Editing a minibinder against a diatom BRO1 domain protein

The target is a BRO1 domain-containing protein from Ditylum brightwellii, and the sequence shown may be just one domain of it. The binding site is a mostly helical surface with aromatic, aliphatic and charged side chains. Every structure and every effect on binding described here is predicted by computation, not measured.

Target sequence: MMYEMVMTLATLAIGKIGAASDARNIRDYPLAGRELKKAAGMVQCLAEEQLPQWVSHKSSSDTLGKDLPVEASIGFCEAFQILCLAVGQQMAVATVLAKPTVPNYSLLAKLCLGISEHMELFNSTMNSKAALEKEKIDSDFFTVIAFETQFHRALSLYFSARSLWDAHDFGVAIPMMK

Starting binder, 76 residues: MSSLSSSEQKELGKILLKIIEDLVKKQFKNKVDSEDVSKIIDKLIKKIDSNDDGEFSLSDLIEFYNELVDYILKKL

Folding the sequences together gives this model.
């Protein structure tokens, strides 16, 4: 019963990742973001509810003796949730950028800083709570995560500079209109 | 003043592109074994170079996001 529920919820979360990928492929960034938020909620349920109940009911020593999938790790599910939220926020940034209007650069700067912080937290969570599961993942993936951390930090500074630019233009224009 | 403002906007975009290029080289140099990541790096560098006569465009950023997110979602 609990094994089937855990694997069903993990399968649903992976399905939502696939739906987010399909939505991104057709440039539907709001839909991709919503599907990633659903995946995050599903793995949050795994981490906070289903996996603790499974571990407390079964001999927890037995779970360590089997080659369980990474989805059976509370720490991995916590990290996976953080990553889904970070990528979902990337889709929020893409949504803003795809609009034909001048974007709110102050908002974009805050969103990018948040993405950088989530990517950093994902890495630290994998190191502290899912180190064994991390060893099963290609190290190139974590090189990409490290790039994402610094890339969004640079973008946050860029968008901050752009927001000051727009504020400067407004300051000059306002006296002229009076 | 508006001409100078346009020139300053271009310089800001060029500075960002240089930071991104340096970051790509720093993070991925001698650290990437897989062909998948190498292809992403090549695409990112090519996008950086394709706009060298204009400012960093927001559509280029969206294309960066598409490549990065595509990689992450495929690995999940």
């Amino acid at each position: 019963m609990m094994y089937e529920m855990v694997m069903t919820l993990a399968t649903l979360a992976i399905g939502k990742i696939g739906a987010a990928s399909d939505a991104r492929n057709i440039r539907d960034y709001p839909l991709a973001g919503r599907e990633l938020k659903k995946a995050a909620g599903m793995v949050q349920c795994l981490a906070e509810e289903q996996l603790p109940q499974w571990v407390s009911h079964k001999s927890s020593s037995d779970t360590l003796g089997k080659d369980l999938p990474v989805e059976a790790s509370i720490g991995f599910c916590e990290a996976f949730q953080i990553l889904c939220l970070a990528v979902g926020q990337q889709m929020a940034v893409a949504t803003v950028l795809a609009k034909p209007t001048v974007p709110n650069y102050s908002l974009l700067a805050k969103l990018c800083l948040g993405i950088s912080e989530h990517m950093e937290l994902f890495n630290s969570t994998m190191n502290s709570k899912a180190a064994l599961e991390k060893e099963k993942i290609d190290s190139d993936f974590f090189t990409v995560i490290a790039f994402e951390t610094q890339f969004h930090r640079a973008l946050s500074l860029y968008f901050s500079a752009r927001s000051l630019w727009d504020a400067h233009d407004f300051g000059v224009a306002i006296p002229m209109m009076k | 003043m508006s001409s100078l403002s346009s020139s300053e906007q271009k310089e800001l975009g060029k500075i960002l592109l240089k930071i991104i290029e340096d970051l790509v080289k720093k993070q991925f140099k001698n650290k990437v074994d897989s062909e998948d990541v190498s292809k992403i790096i090549d695409k990112l560098i090519k996008k950086i170079d394709s706009n060298d006569d204009g400012e960093f465009s927001l559509s280029d950023l969206i294309e960066f996001y598409n490549e990065l997110v595509d990689y992450i979602l495929k690995k999940l």

The binder has three helices and meets the target mainly through the first and third. Edits always name binder residues. Each mutant is made from the running best and compared with it, beginning with the starting binder.

What does G13L+Q27L+N66D do? In the first helix, G13 grazes target Y158 and Q27 rests on target A146 and F147. In the third, N66 hydrogen-bonds to target R24 and Y29.

Result: This mutant is predicted to strengthen binding greatly and becomes the running best. L13 packs on Y158, L27 on F147, and D66 forms a salt bridge with R24. The pose also shifts: binder K31 now pairs with target D140, and binder Y65 hydrogen-bonds to target Q90 and E148. Nonpolar cover for aromatic rings and matched charges probably help, though no single edit can be credited.

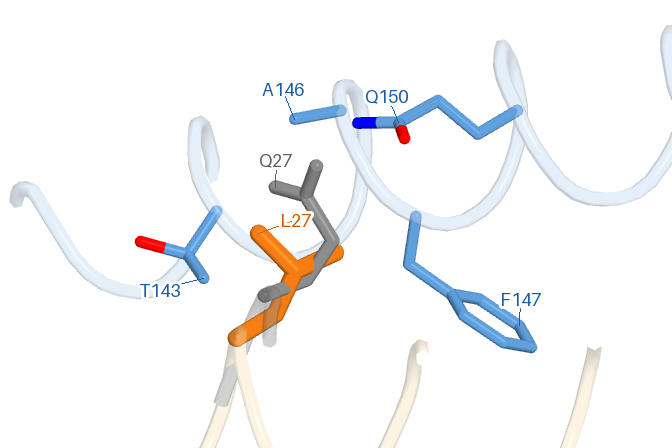
Q27L beside target A146, F147 and Q150, with the old side chain gray, the new one orange and target residues blue. In every panel, a dashed line is a polar contact in that particular model; only those that persist from model to model count as bonds in the text.

How does Q9E+L23N fare? Q9 hydrogen-bonds to target R162, and L23 lies against target F147 and Q150.

Result: Binding is predicted to weaken sharply, and no reliable pose emerges. Glutamate could in principle pair with arginine, so the likelier cost is a polar asparagine beside F147.

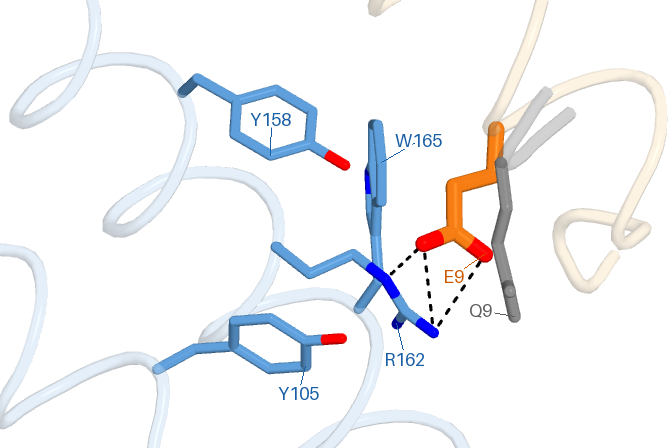
Q9E near target Y158, R162 and W165.

What about S59I+E63Q+Y65M, all in the third helix? S59 and E63 lightly touch target L97 and R27, respectively. Y65 packs on target E148 and F151 and hydrogen-bonds to Q90 and E148.

Result: The edits are predicted to weaken binding greatly. I59 gains packing around target L97, and Q63 hydrogen-bonds to R27. M65 lies on target F147 and F151 but loses tyrosine's hydrogen bonds, which may outweigh those gains.

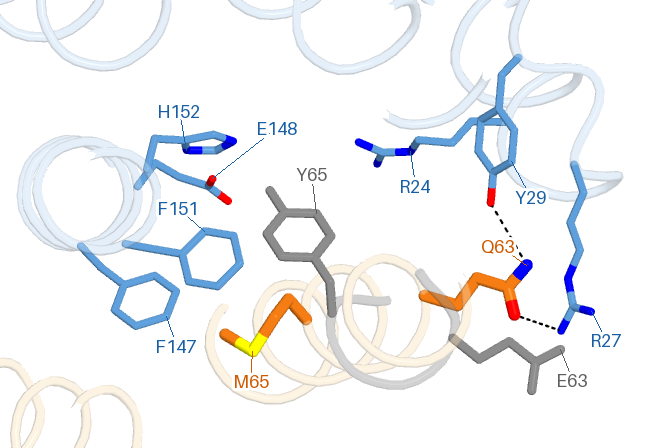
Y65M and E63Q among target R27, F147, E148 and F151.

What follows from F28L+E63F? F28 covers target T143, V144 and F147, while E63 just reaches target R27.

Result: Predicted binding is much weaker, with no dependable pose. Leucine may cover the patch less well, and phenylalanine removes a negative charge near an arginine. Either could be responsible.

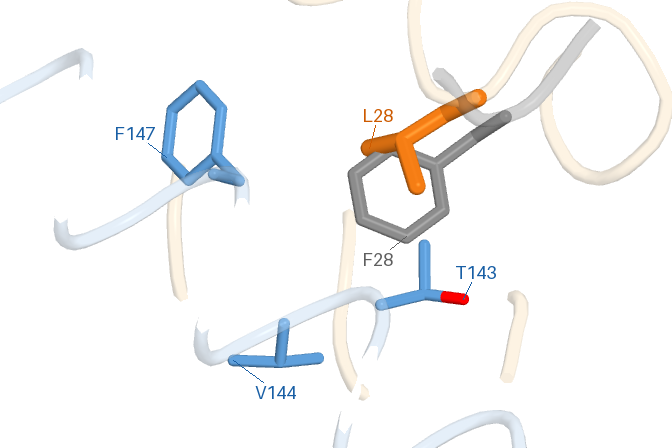
F28L beside target T143, V144 and F147.

How does E8W+L13Y compare? In the first helix, E8 brushes target W165 and L13 sits on target Y158.

Result: A large weakening of binding is predicted, and the binder cannot be placed with confidence. Two bulkier rings may crowd this end of the helix, but no contacts are available to confirm that.

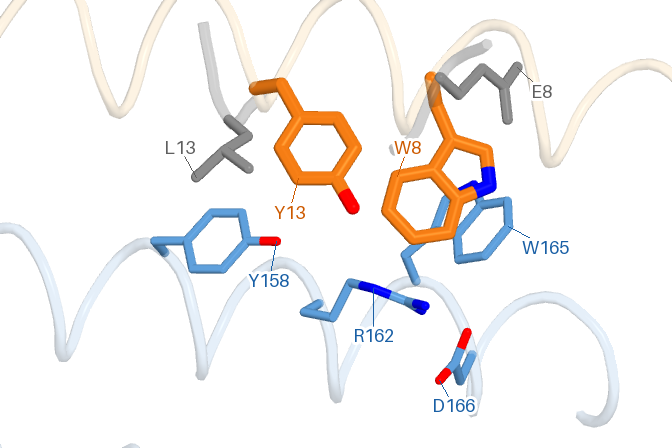
E8W and L13Y, laid onto the earlier design's pose, near target Y158, R162 and W165.

What does L23I+S59L change? L23 packs against target F147 and Q150, and S59 skims target L97.

Result: The pair is predicted to strengthen binding and is carried forward. I23 keeps the same partners, L59 still only skims L97, and binder L27 gains contact with target A146. A subtly better nonpolar fit is plausible, but the contacts explain little.

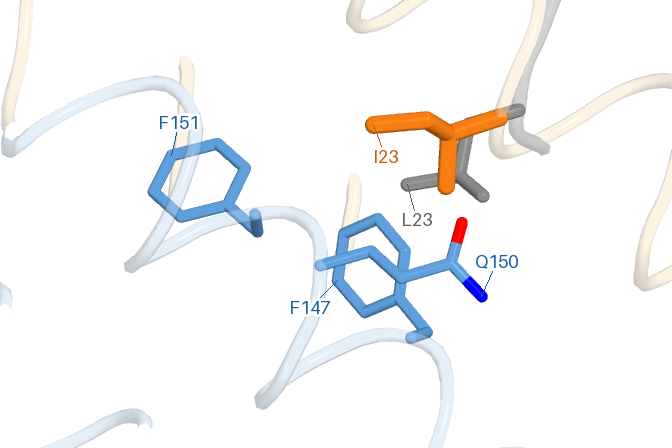
L23I beside target F147, Q150 and F151.

What happens with I15Y+L58F+I62G? I15, in the first helix, hardly meets target I174. In the third, L58 rests on target L97 and P103, and I62 on target Y29, A94 and L97.

Result: This mutant is predicted to weaken binding. Y15 only grazes target M177, and F58 extends to target Y105, Y158 and F159, but G62 holds no steady contact. Glycine removes packing and tends to destabilize helices, which may cancel any benefit from the larger ring.

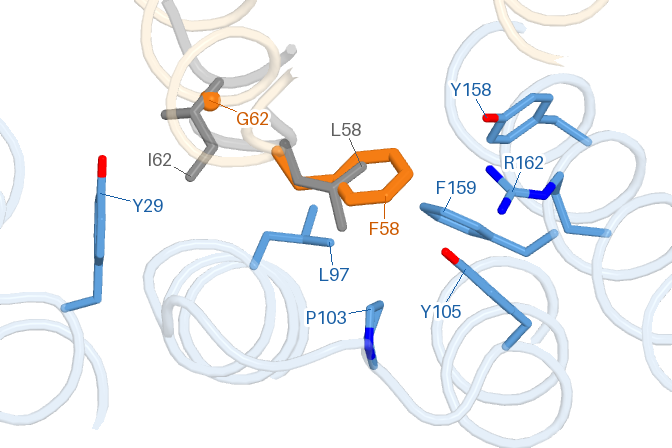
L58F and I62G among target Y29, L97, P103, Y158 and F159.

How about L12K+I19F+I20V, along the first helix? L12 packs on target Y158, A161, R162 and M177. I19 brushes target A154 and M177, and I20 lies on target F151.

Result: Predicted binding is essentially unchanged, and the running best stays. K12 keeps only A161, F19 packs on A154, and V20 still meets F151. The added packing at 19 may offset the loss at 12.

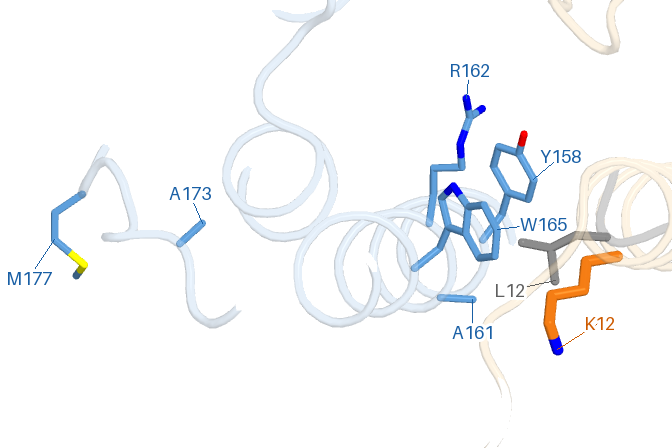
L12K near target Y158, A161, R162 and M177.

What is the effect of E8I+Q9Y? E8 and Q9 make only glancing contact with target W165 and R162, respectively.

Result: The mutant is predicted to weaken binding severely, and it adopts a different pose. I8 lands on target I14, E71 and F80, and Y9 on target I137 and F141. Replacing polar edge residues with hydrophobic ones may encourage a competing, poorer placement.

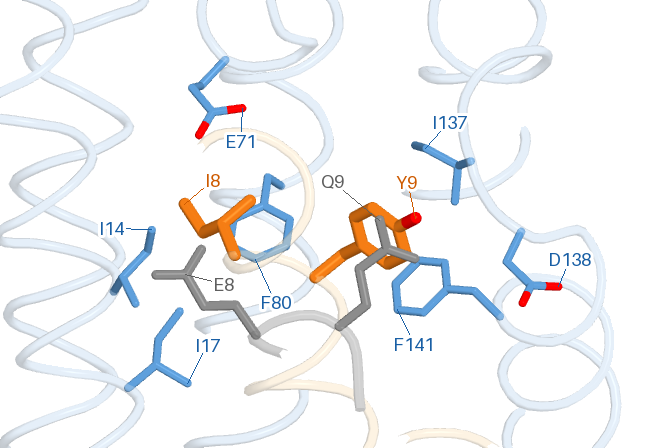
E8I and Q9Y, with the old binder laid onto the new pose, near target I14, F80, I137 and F141.

How does L12F+L58V perform? L12 sits among target Y158, A161, R162 and M177, while L58 meets target L97 and P103.

Result: Binding is predicted to weaken greatly, with no trustworthy pose. Position 12 accepted flexible lysine in an earlier combination, but a rigid ring may not fit. Valine at 58 may also be too short.

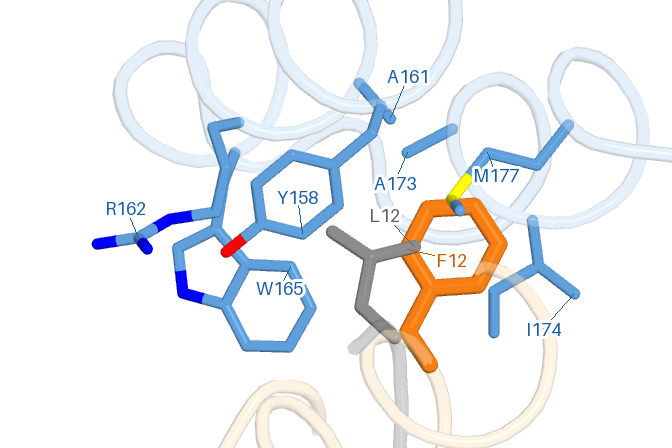
L12F, laid onto the earlier design's pose, near target Y158, A161, R162 and M177.

What comes of L16M+L76M? L16, in the first helix, packs on target A154, L155 and Y158. L76, the binder's last residue, touches target D140.

Result: Weaker binding is predicted. M16 keeps the same partners and M76 adds target V144, so the contacts do not explain the decline. Methionine's greater flexibility may carry a cost.

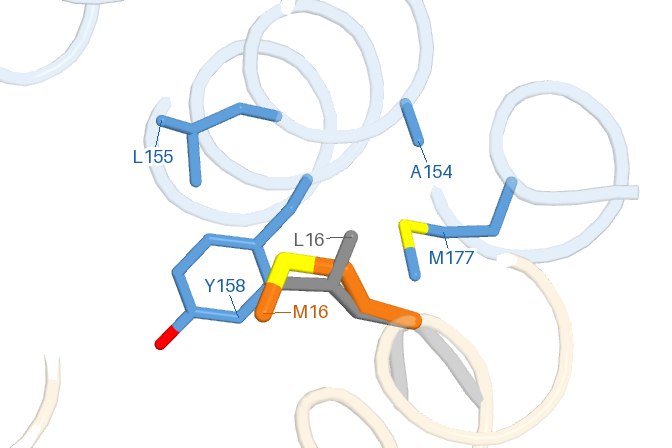
L16M beside target A154, L155 and Y158.

What about F28L+L58M+I62A? F28 lies over target T143, V144 and F147, L58 over target L97 and P103, and I62 over target Y29, A94 and L97.

Result: These edits are predicted to weaken binding markedly, and the pose becomes uncertain. Smaller side chains at 28 and 62 probably give up packing in separate places. Both mutants containing F28L fare badly, though neither tests it alone.

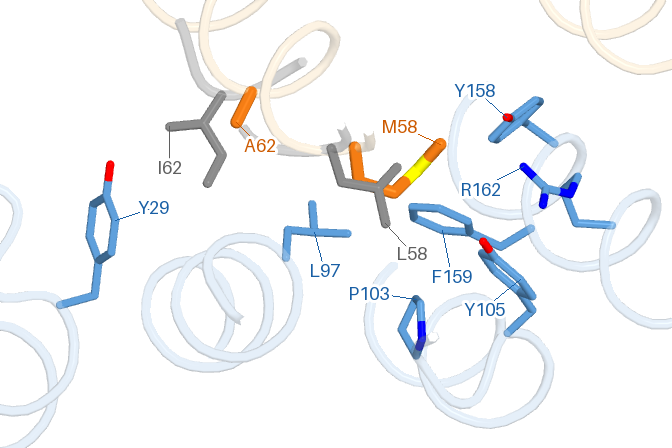
L58M and I62A near target Y29, L97, P103 and Y158.

How does V24A+Y65K fare? Binder V24 packs on target F147. Y65 rests on target E148 and F151 and hydrogen-bonds to Q90 and E148.

Result: This mutant is predicted to strengthen binding and takes over as the running best. A24 draws back from F147. K65 keeps the hydrogen bond to Q90, forms a salt bridge with E148, and packs on F147 and F151. Lysine seems to offer both the nonpolar stem that methionine had and the polar tip it lacked, although V24A may contribute too.

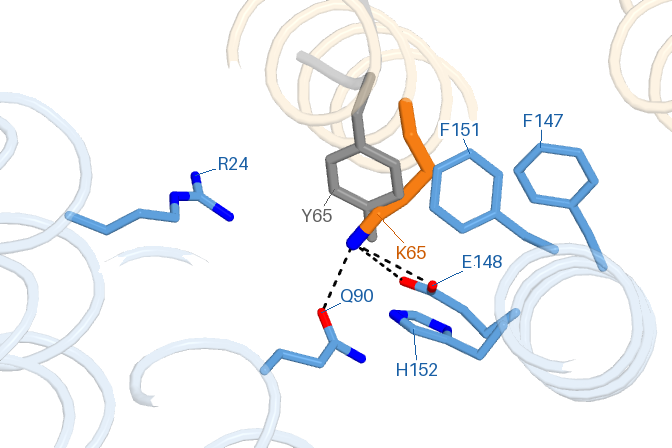
Y65K among target Q90, F147, E148 and F151.

What does I23G+K65Y do? I23 packs on target F147 and Q150. K65 bonds with target Q90 and E148 and lies along F147 and F151.

Result: Predicted binding weakens drastically, and no clear pose remains. Tyrosine at 65 was compatible with earlier running bests, so suspicion falls mainly on glycine, which strips away packing at 23 and may loosen the helix.

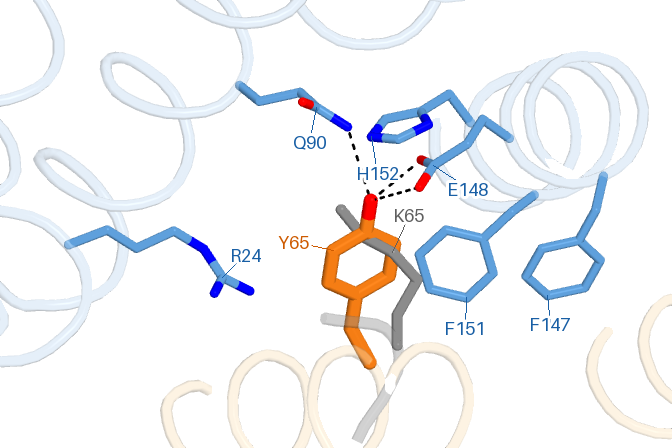
K65Y near target Q90, F147, E148 and F151.

What happens with E63L+L73Q, both in the third helix? E63 now forms a salt bridge with target R27, and L73 packs on target F141 and V144.

Result: The pair is predicted to weaken binding. L63 touches R27 without a charge to pair with it, Q73 only brushes V144, and binder L76 loses F141. Both the lost salt bridge and the thinner packing probably matter.

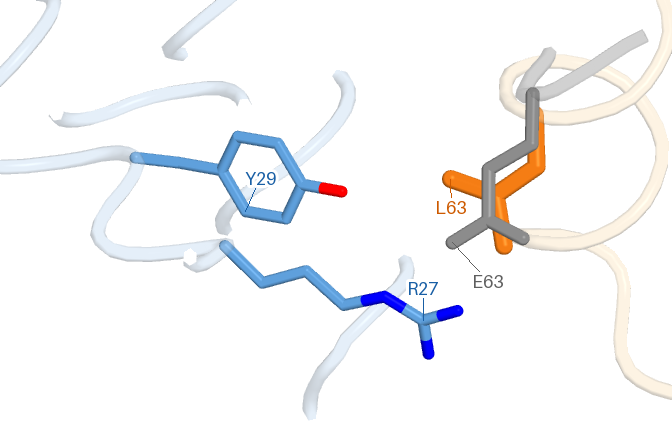
E63L beside target R27 and Y29.

How does S2Q+L76R compare? Near the binder's start, S2 loosely touches target W165, D166 and the loop from H168 to F170. At the other end, L76 rests on target D138, D140 and F141.

Result: Binding is predicted to stay about the same, so the edits are not kept. Q2 grazes only H168, while R76 trades contact with D140 and F141 for a salt bridge with D138. These may be roughly equivalent ways to meet the site's edge.

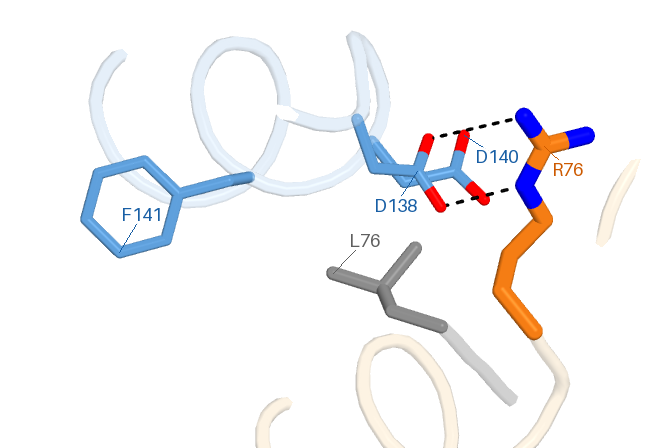
L76R beside target D138, D140 and F141.

The best design overall carries G13L+L23I+V24A+Q27L+S59L+Y65K+N66D. It is predicted to bind much more strongly than the starting binder, with a confidently modelled interface.

Final binder: MSSLSSSEQKELLKILLKIIEDIAKKLFKNKVDSEDVSKIIDKLIKKIDSNDDGEFSLLDLIEFKDELVDYILKKL

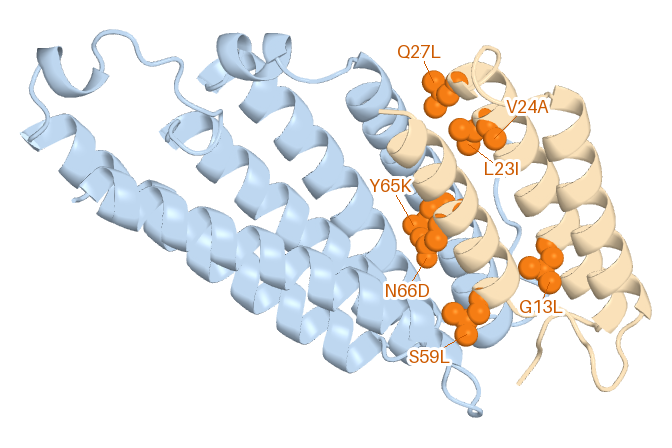
The final complex, with the target pale blue, the binder pale orange and side chains that differ from the start shown as orange spheres.

For this target, the predictions favor a nonpolar core with matched charges around it, though every mutant combines edits and single preferences remain inferences. On the binder's first helix, leucines at 12, 13 and 16 cover target Y158, I20 meets F151, and I23, L27 and F28 gather around F147. On the third helix, L58 and L59 cover the region around target L97, while L68, V69, I72 and L73 line the stretch from target F141 to F147.

Binder position 65 favors a long side chain with a polar tip, best seen as lysine reaching target Q90 and E148. Acidic binder residues at 63, 66 and 70 suit target R27 and R24, and binder K31 suits target D140.

The predictions argue against asparagine or glycine at 23, smaller side chains at 28 and 62, rings at 12 and 13, hydrophobic replacements at 8 and 9, and losing the acid at 63. The binder's two ends appear more forgiving, and extra contacts alone do not ensure stronger predicted binding.